The surface covered by the binder in the models lay on the Ras-associating domain of human Rap guanine nucleotide exchange factor 2. It comprised the N-terminal strands of the domain, one side of a helix, and a loop and strand nearer the C-terminus. The binder was a nanobody (VHH), numbered sequentially rather than by an antibody scheme. All structures and changes in binding were computed, not measured.

Target sequence: PDQVLRVFKADQQSRYIMISKDTTAKEVVIQAIREFAVTATPDQYSLCEVSVTPEGVIKQRRLPDQLSKLADRIQLSGRYYLKNNME

Starting nanobody sequence: EVQLVESGGGLVKPGGSLRLSCAASGFTVSDHMMAWFRQAPGKEREFVSAITVGGSTYYADSVKGRFTISRDNAKNSLYLQMNSLRAEDTAVYYCAAVIFDPDDRDSPLGKFYWGQGTLVTVSS

Predicted starting complex, target first:
């Protein structure tokens, strides 16, 4: 695959995470924790999509851990965050 | 200006080894995800290996255990050590980088910027 997903932290730093058709949102979280060197277990974090509706409303959606085929499901106008579940 | 220049390709017998190099200019290799792809005659370009900013490495199943990706930040270069080469490894090998585009900085999907390629032929 020639696709990478740009994943942000809350401080707006970002990393690129390699994705293929079988890569799940949980696997992206695991890789992002490693890339950012966050001291945490993967169950403390989620992959969160932040997007803007046509009406200008900001929406946040936690991606299900088992969601795959991410390149086909990515909102091109959105951003993807490694989000601490307790925030 | 971004440039990626591959070298080290050549003819090698099955079971042999080659080391590919990719000299980068116009950007710092350690600040970007870097990868190797290859394209065999009549086939689509396929992923071989990648190394991330954080140092994590990835390999296609067909090359795991035989190929090793690395970088040398002092030389601003990317490498691919290829061992136990097989005829099916014959391809043009491309160095690639994911480079942030200021005009498309909000895009969630990265794209690869490509070198010109170096030919590896594995044949008796």
């Amino acid at each position: 695959p020639d696709q990478v997903l740009r994943v942000f932290k809350a401080d707006q730093q970002s990393r690129y995470i390699m994705i293929s058709k079988d890569t799940t949102a949980k696997e992206v979280v695991i890789q992002a924790i490693r890339e950012f060197a966050v001291t945490a277990t993967p169950d403390q974090y989620s992959l969160c999509e932040v997007s803007v509706t046509p009406e200008g409303v900001i929406k946040q959606r936690r991606l299900p851990d088992q969601l795959s085929k991410l390149a086909d499901r990515i909102q091109l106008s959105g951003r993807y965050y490694l989000k601490n579940n307790m925030e | 200006e971004v440039q990626l220049v591959e070298s080290g390709g050549g003819l090698v017998k099955p079971g042999g080894s080659l080391r590919l190099s990719c000299a980068a200019s116009g950007f710092t290799v350690s600040d970007h995800m870097m990868a190797w792809f290859r394209q065999a005659p009549g086939k689509e370009r396929e992923f071989v290996s990648a190394i991330t900013v954080g140092g994590s490495t990835y390999y296609a199943d067909s090359v795991k255990g035989r190929f090793t990706i690395s970088r040398d930040n002092a030389k601003n270069s990317l490498y691919l050590q290829m061992n136990s080469l097989r005829a099916e490894d014959t391809a043009v090998y491309y160095c690639a980088a994911v480079i942030f585009d200021p005009d498309d900085r909000d895009s969630p999907l990265g794209k690869f910027y490509w070198g010109q390629g170096t030919l590896v032929t594995v044949s008796s």

Each variant was made from the best design up to that point, termed the parent.

With M33L in CDR1 and D106G in CDR3, the predicted affinity for the target rose sharply, and this variant became the parent. The starting design could not be placed reliably on the target. Leu33 now rested against target Val4, Tyr16 and Met18, a largely hydrophobic strand surface suited to leucine, while Gly106 only grazed target Leu76 and Gly78. The contributions of the two mutations could not be separated.

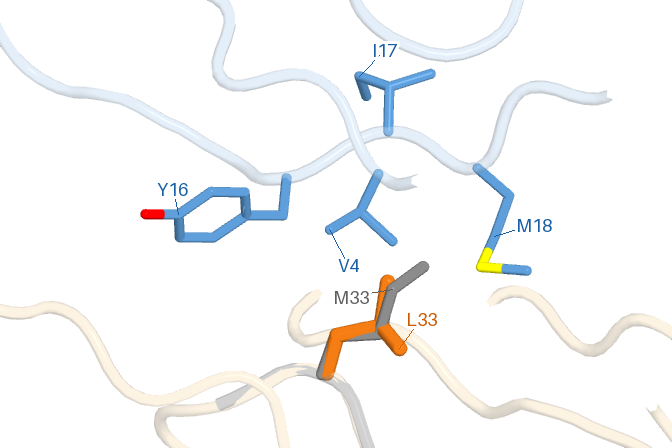
M33L with target Val4, Tyr16, Ile17 and Met18, showing the old side chain in gray, the new one in orange and the target residues in blue. Throughout, dashed lines are the polar contacts of just the one model drawn; the text counts only contacts that most of the models share.

Scoring placed the CDR3 pair P108M and G110V far below the parent, which was kept. Pro108 had nestled among target Leu5, Ile74, Leu76 and Tyr80, and Pro108 and Gly110 had formed backbone-to-backbone hydrogen bonds with target Arg6 and Val4, respectively. The variant had no reliable binding mode, suggesting that one or both larger side chains disrupted this strand-like pairing.

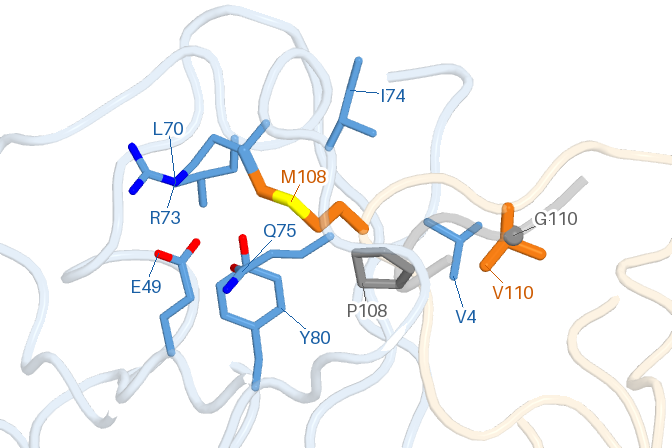
P108M and G110V, with the old binder overlaid on the new pose, near target Val4, Ile74 and Tyr80.

Y58H in CDR2 seemed not to matter for predicted binding and was not retained. Tyr58 had contacted target Met18 and Gln31 and hydrogen-bonded to the latter, whereas histidine kept only the Met18 contact. The bond to Gln31 was perhaps dispensable, or offset by new interactions such as a hydrogen bond from binder Ser56 to target Arg34.

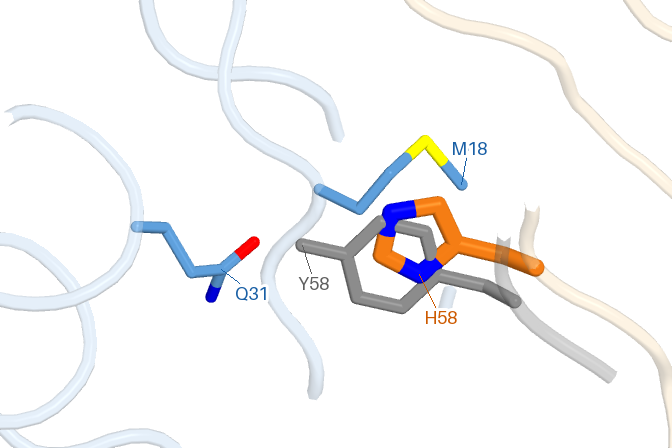
Y58H with target Met18 and Gln31.

With F112Y in CDR3, predicted binding improved, and the mutation was carried forward. Phenylalanine had lightly brushed target Asp2 and Val4, and tyrosine did the same while just reaching Met18. A hydroxyl may suit a partly exposed position at the rim, but these marginal contacts did not explain the gain.

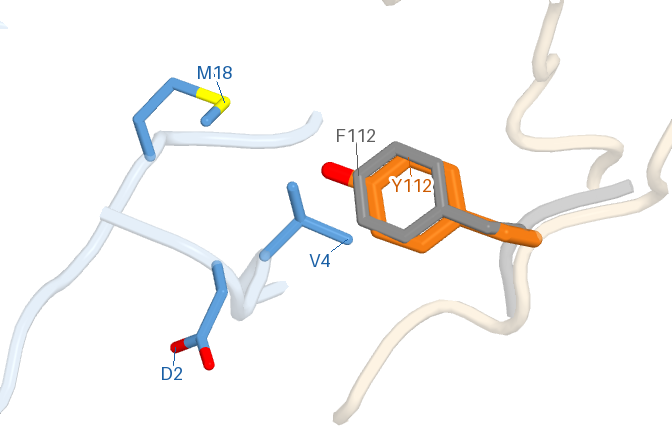
F112Y with target Asp2, Val4 and Met18.

S56F in CDR2 produced essentially unaltered binding in the prediction, so serine stayed. It had scarcely reached Arg34 and Glu35 on the target helix, whereas phenylalanine lay against both. Covering these charged, flexible side chains with a nonpolar ring apparently offered little.

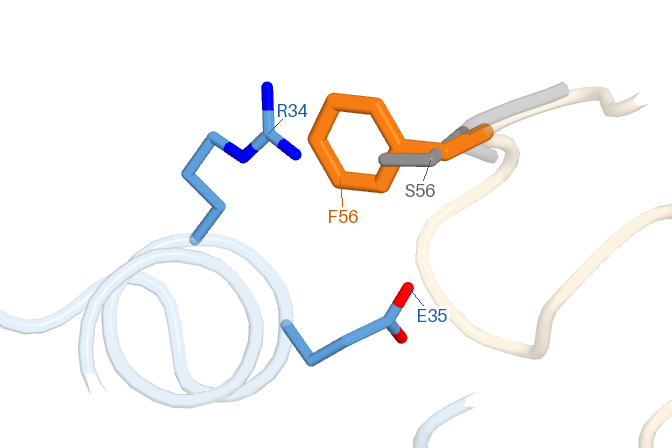
S56F with target Arg34 and Glu35.

With L33F, V53Q and D104E, one in each CDR, the computed affinity rose, and all three entered the parent. Phe33 spanned target Val4, Tyr16 and Met18, of which leucine in the preceding parent had engaged only Tyr16 and Met18. Val53 had leaned on target Arg15; glutamine kept that contact, reached Tyr16 and hydrogen-bonded to its backbone, which a valine side chain cannot do. Asp104 had grazed target Arg79, and Glu104 made no persistent contact. Binder Phe37 and Tyr112 also settled against target Pro1. This variant alone did not show which mutation mattered.

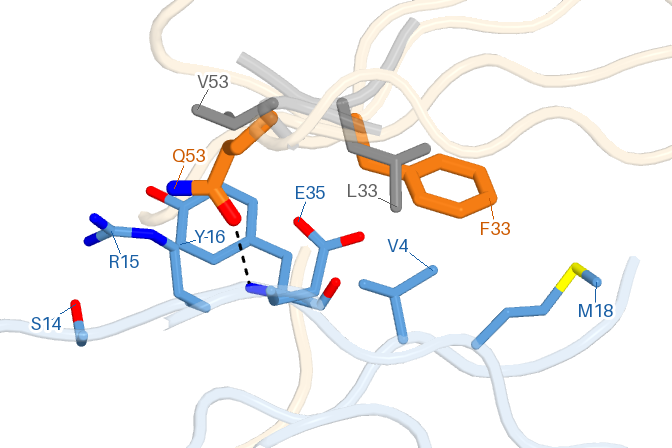
L33F and V53Q with target Val4, Arg15, Tyr16 and Met18.

The prediction placed F100E in CDR3 about level with the parent, and it was not adopted. Like phenylalanine, glutamate lay against target Arg6 and Tyr16, and it added a salt bridge to Arg6 and a hydrogen bond to target Ser14. The cost of stripping water from the carboxylate may have cancelled these gains.

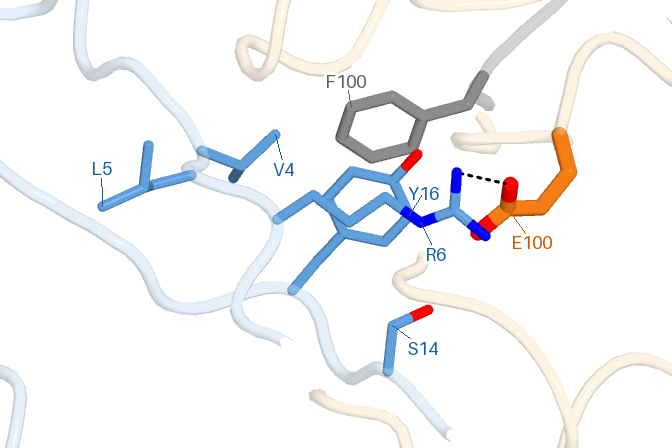
F100E with target Arg6, Ser14 and Tyr16.

S107Y and L109R, together in CDR3, seemed to hurt predicted binding and were set aside. Ser107 had only skimmed target Leu76, but Leu109 had fitted against Gln3, Leu5, Ile74 and Leu76. The variant adopted a different pose, in which Arg109 had no lasting contact and Tyr107 met target Ala10, Tyr81 and Lys83, hydrogen-bonding to Glu87 and the Asn84 backbone. A charge at the mostly nonpolar leucine site plausibly displaced the binder, although neither mutation was examined alone.

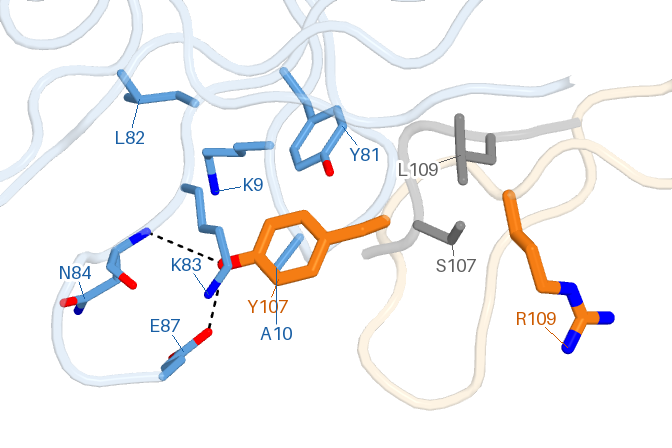
S107Y and L109R, with the old binder overlaid on the new pose, near target Ala10, Tyr81, Lys83, Asn84 and Glu87.

With F33L, modelled binding held steady, and the parent kept Phe33. Leucine still reached target Val4 and Tyr16 but lost Met18, while binder His32 gained a hydrogen bond to Tyr16. Either hydrophobic residue appeared adequate, suggesting that L33F had contributed little to the earlier triple mutation.

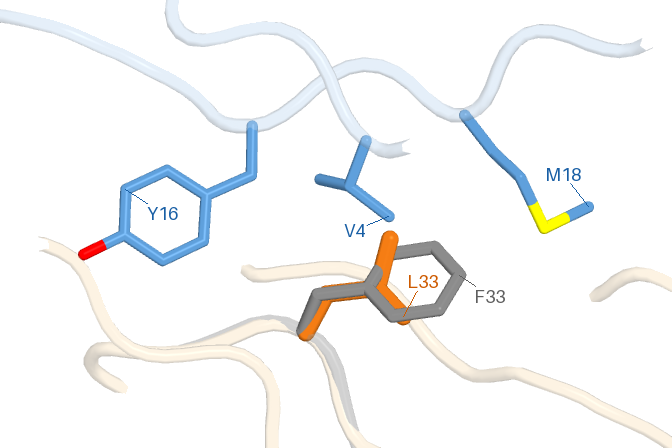
F33L with target Val4, Tyr16 and Met18.

Q53V produced weaker predicted binding and was rejected. Valine stayed against target Arg15, and its backbone hydrogen-bonded to target Glu35, but it lost both the packing with Tyr16 and the bond to that residue's backbone. This pointed to glutamine, whose amide can reach the target strand, as a source of the triple mutation's benefit.

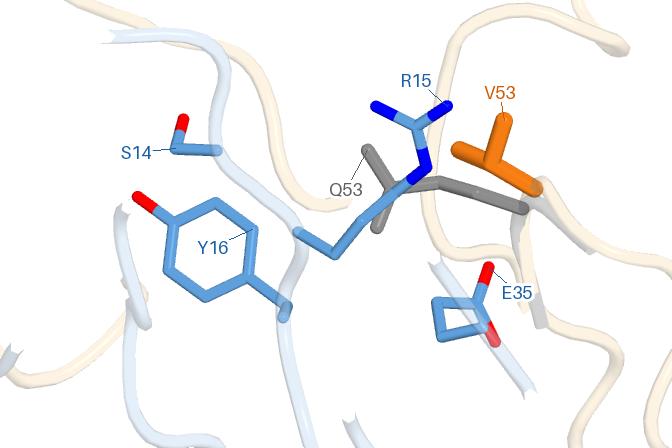
Q53V with target Ser14, Arg15, Tyr16 and Glu35.

With F33L and Y112F, the expected affinity fell, leaving the parent unchanged. Leu33 covered target Val4, Tyr16 and Met18, as phenylalanine had. Tyr112 had rested on target Pro1 and hydrogen-bonded to the Asp2 backbone, whereas Phe112 lay against Val4 instead. Because F33L alone had been neutral, loss of the hydroxyl was the likelier cause, in agreement with the earlier F112Y result.

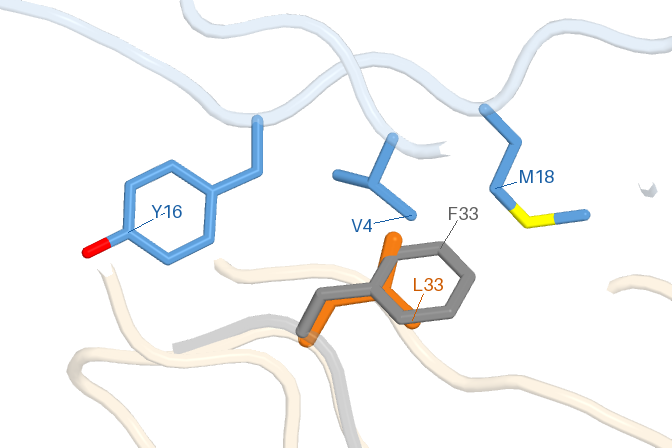
F33L in the double variant, with target Val4, Tyr16 and Met18.

F100T was computed to rank alongside the parent and was not taken up. Threonine preserved the contact with target Arg6 but gave up the one with Tyr16, against which binder Val98 now packed. An aromatic ring at binder position 100 therefore seemed unnecessary.

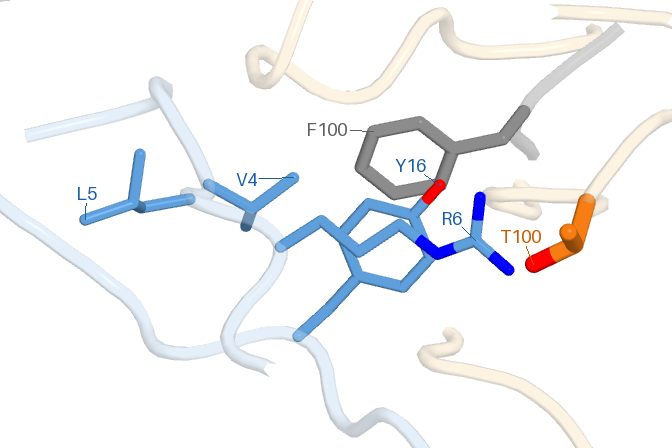
F100T with target Val4, Leu5, Arg6 and Tyr16.

G54Y in CDR2 combined with P108L seemed to hurt predicted binding severely, and neither was kept. In the parent, the Gly54 backbone hydrogen-bonded to target Glu35, and Pro108 sat against target Leu5, Leu76 and Tyr80 while pairing with the Arg6 backbone. No dependable pose emerged for the variant. Replacing either glycine or proline can reshape a loop, so either mutation could have been responsible.

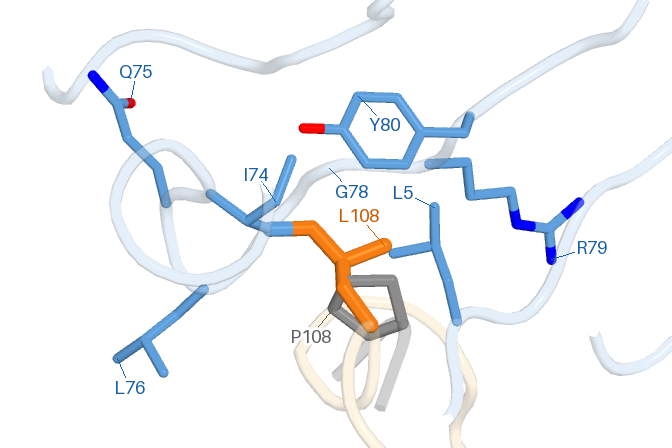
P108L with target Leu5, Ile74, Leu76 and Tyr80.

With F33L, Q53V and S56F, predicted binding weakened, and the parent stood. Leu33 maintained the contacts of phenylalanine, while Phe56 exchanged the hydrogen bond between serine and target Arg34 for packing against Arg34 and Glu35. Val53 again lost its hold on target Tyr16. Of these mutations, only Q53V had been unfavorable alone, making it the most probable cause.

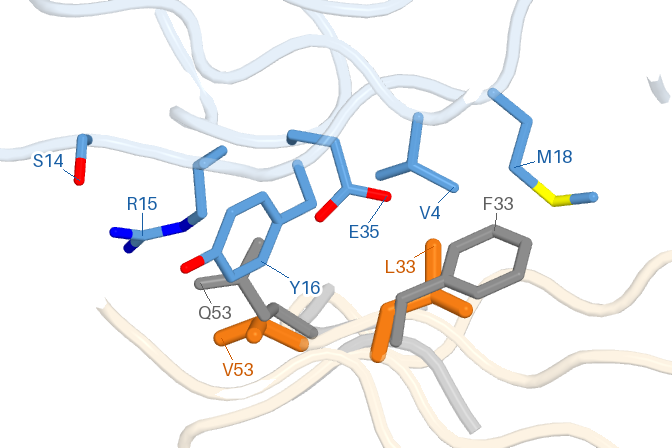
F33L and Q53V with target Val4, Arg15, Tyr16 and Met18.

H32I in CDR1 produced weaker binding in the model and was discarded. Histidine had packed against target Tyr16, which isoleucine hardly reached. The hydrogen bonds from binder Gln53 to the Tyr16 backbone and from binder Gly54 to target Glu35 also disappeared. The flat imidazole may thus have both complemented the tyrosine and helped to position CDR2.

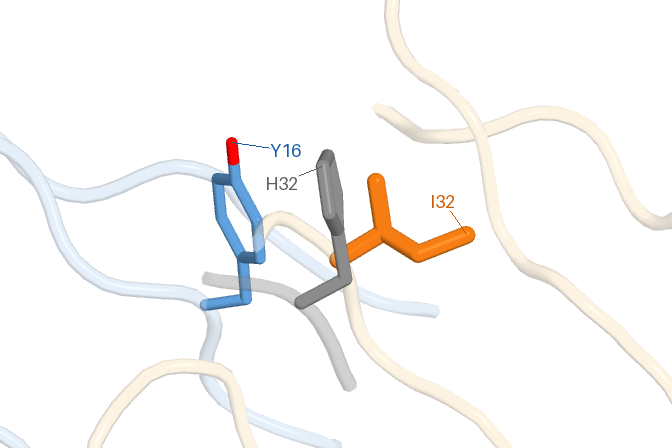
H32I with target Tyr16.

With Q53T, the predicted affinity fell steeply, and glutamine was retained. Threonine touched target Tyr16 but neither bonded to its backbone nor packed against Arg15, and binder Thr52 lost its hydrogen bond to target Glu35. Like valine, threonine is short and β-branched, so polarity without reach was apparently insufficient. The contacts did not clearly explain why the penalty exceeded that of valine.

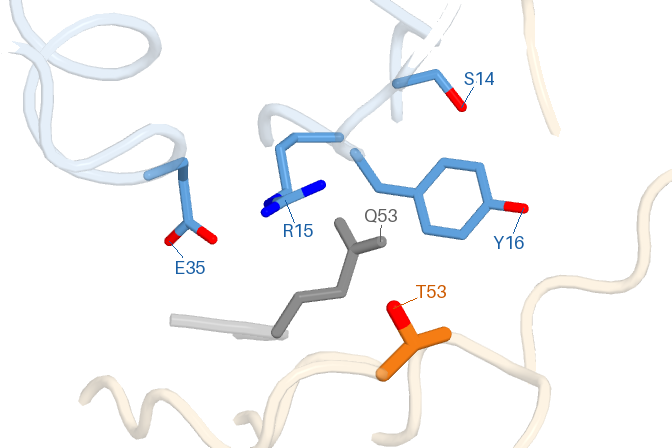
Q53T with target Ser14, Arg15, Tyr16 and Glu35.

Scoring put P108H far below the parent, and it was not carried forward. Histidine nevertheless preserved the contacts of proline with target Leu5, Leu76 and Tyr80 and the backbone bond to Arg6, and it added Ile74. These contacts did not account for the loss. One possibility is that the compact, rigid proline preorganized CDR3 and suited the nonpolar site better than a larger, polar ring.

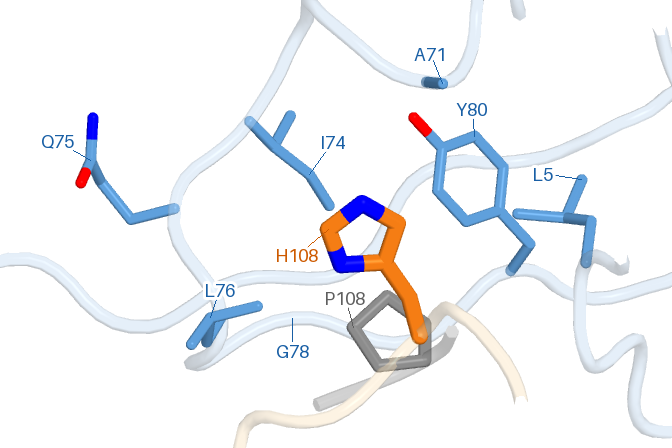
P108H with target Leu5, Ile74, Leu76 and Tyr80.

The combination of G54Y, P108Y and Y112L seemed to damage predicted binding greatly and was dropped. It altered residues that had engaged target Glu35, the site around Leu5, and Pro1 and Asp2, respectively, and the binder could no longer be positioned with confidence. No single mutation could be blamed, although every variant lacking Pro108 had fared similarly badly.

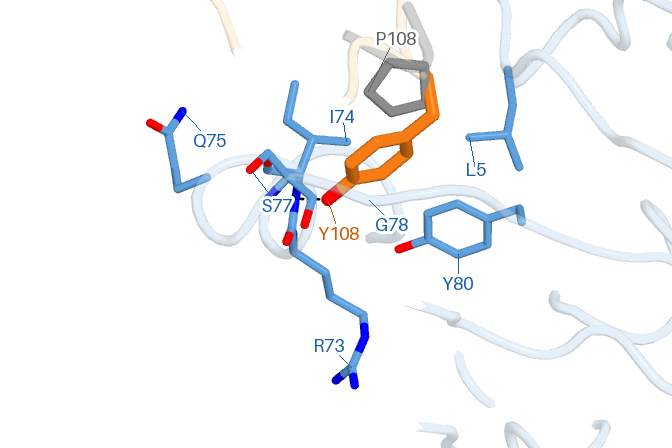
P108Y with target Leu5, Ile74, Gln75 and Tyr80.

With F100D, computed binding held about steady, and the parent was kept. Aspartate replaced the packing of phenylalanine against target Arg6 and Tyr16 with a salt bridge to the former and a hydrogen bond to the latter. As with glutamate, charge complementarity appeared to substitute for the ring without surpassing it.

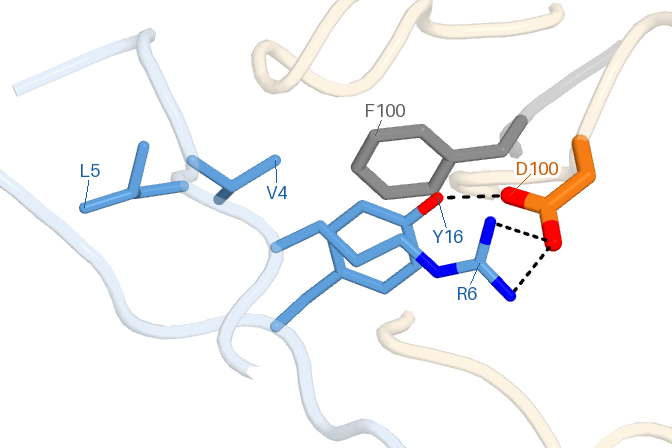
F100D with target Val4, Leu5, Arg6 and Tyr16.

The best design overall was the parent established by L33F, V53Q and D104E. It differed from the start by M33F, V53Q, D104E, D106G and F112Y, ranked far above it in predicted binding, and had a confidently modelled interface.

Final nanobody sequence: EVQLVESGGGLVKPGGSLRLSCAASGFTVSDHFMAWFRQAPGKEREFVSAITQGGSTYYADSVKGRFTISRDNAKNSLYLQMNSLRAEDTAVYYCAAVIFDPDERGSPLGKYYWGQGTLVTVSS

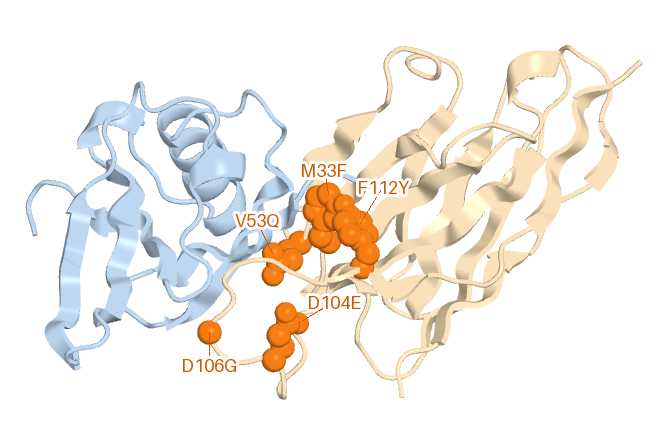
The final complex, with the target in pale blue, the binder in pale orange and the side chains that differ from the start as orange spheres.

Taken together, the predictions favored a binder whose CDR3 paired with the target backbone at Val4 and Arg6 and covered the nonpolar site formed by target Leu5, Ile74, Leu76 and Tyr80. A rigid Pro108, a hydrophobic Leu109 and a minimal Gly110 filled this role, although only the proline was tested in isolation. On the strand face around target Tyr16, they favored phenylalanine or leucine at binder position 33, histidine over isoleucine at 32, and at 53 a glutamine long enough to hydrogen-bond to the target backbone. Tyrosine was preferred to phenylalanine at binder position 112, beside the target's N-terminus.

Binder position 100 tolerated aromatic, polar and acidic side chains, and neither phenylalanine at 56 nor histidine at 58 made an appreciable difference, so added packing or a new salt bridge did not by itself raise predicted affinity. The predictions disfavored replacing Pro108 and placing a short, branched residue at 53. On the less direct evidence of combined mutations, they also argued against bulk at binder Gly54 or Gly110 and against a positive charge in place of Leu109.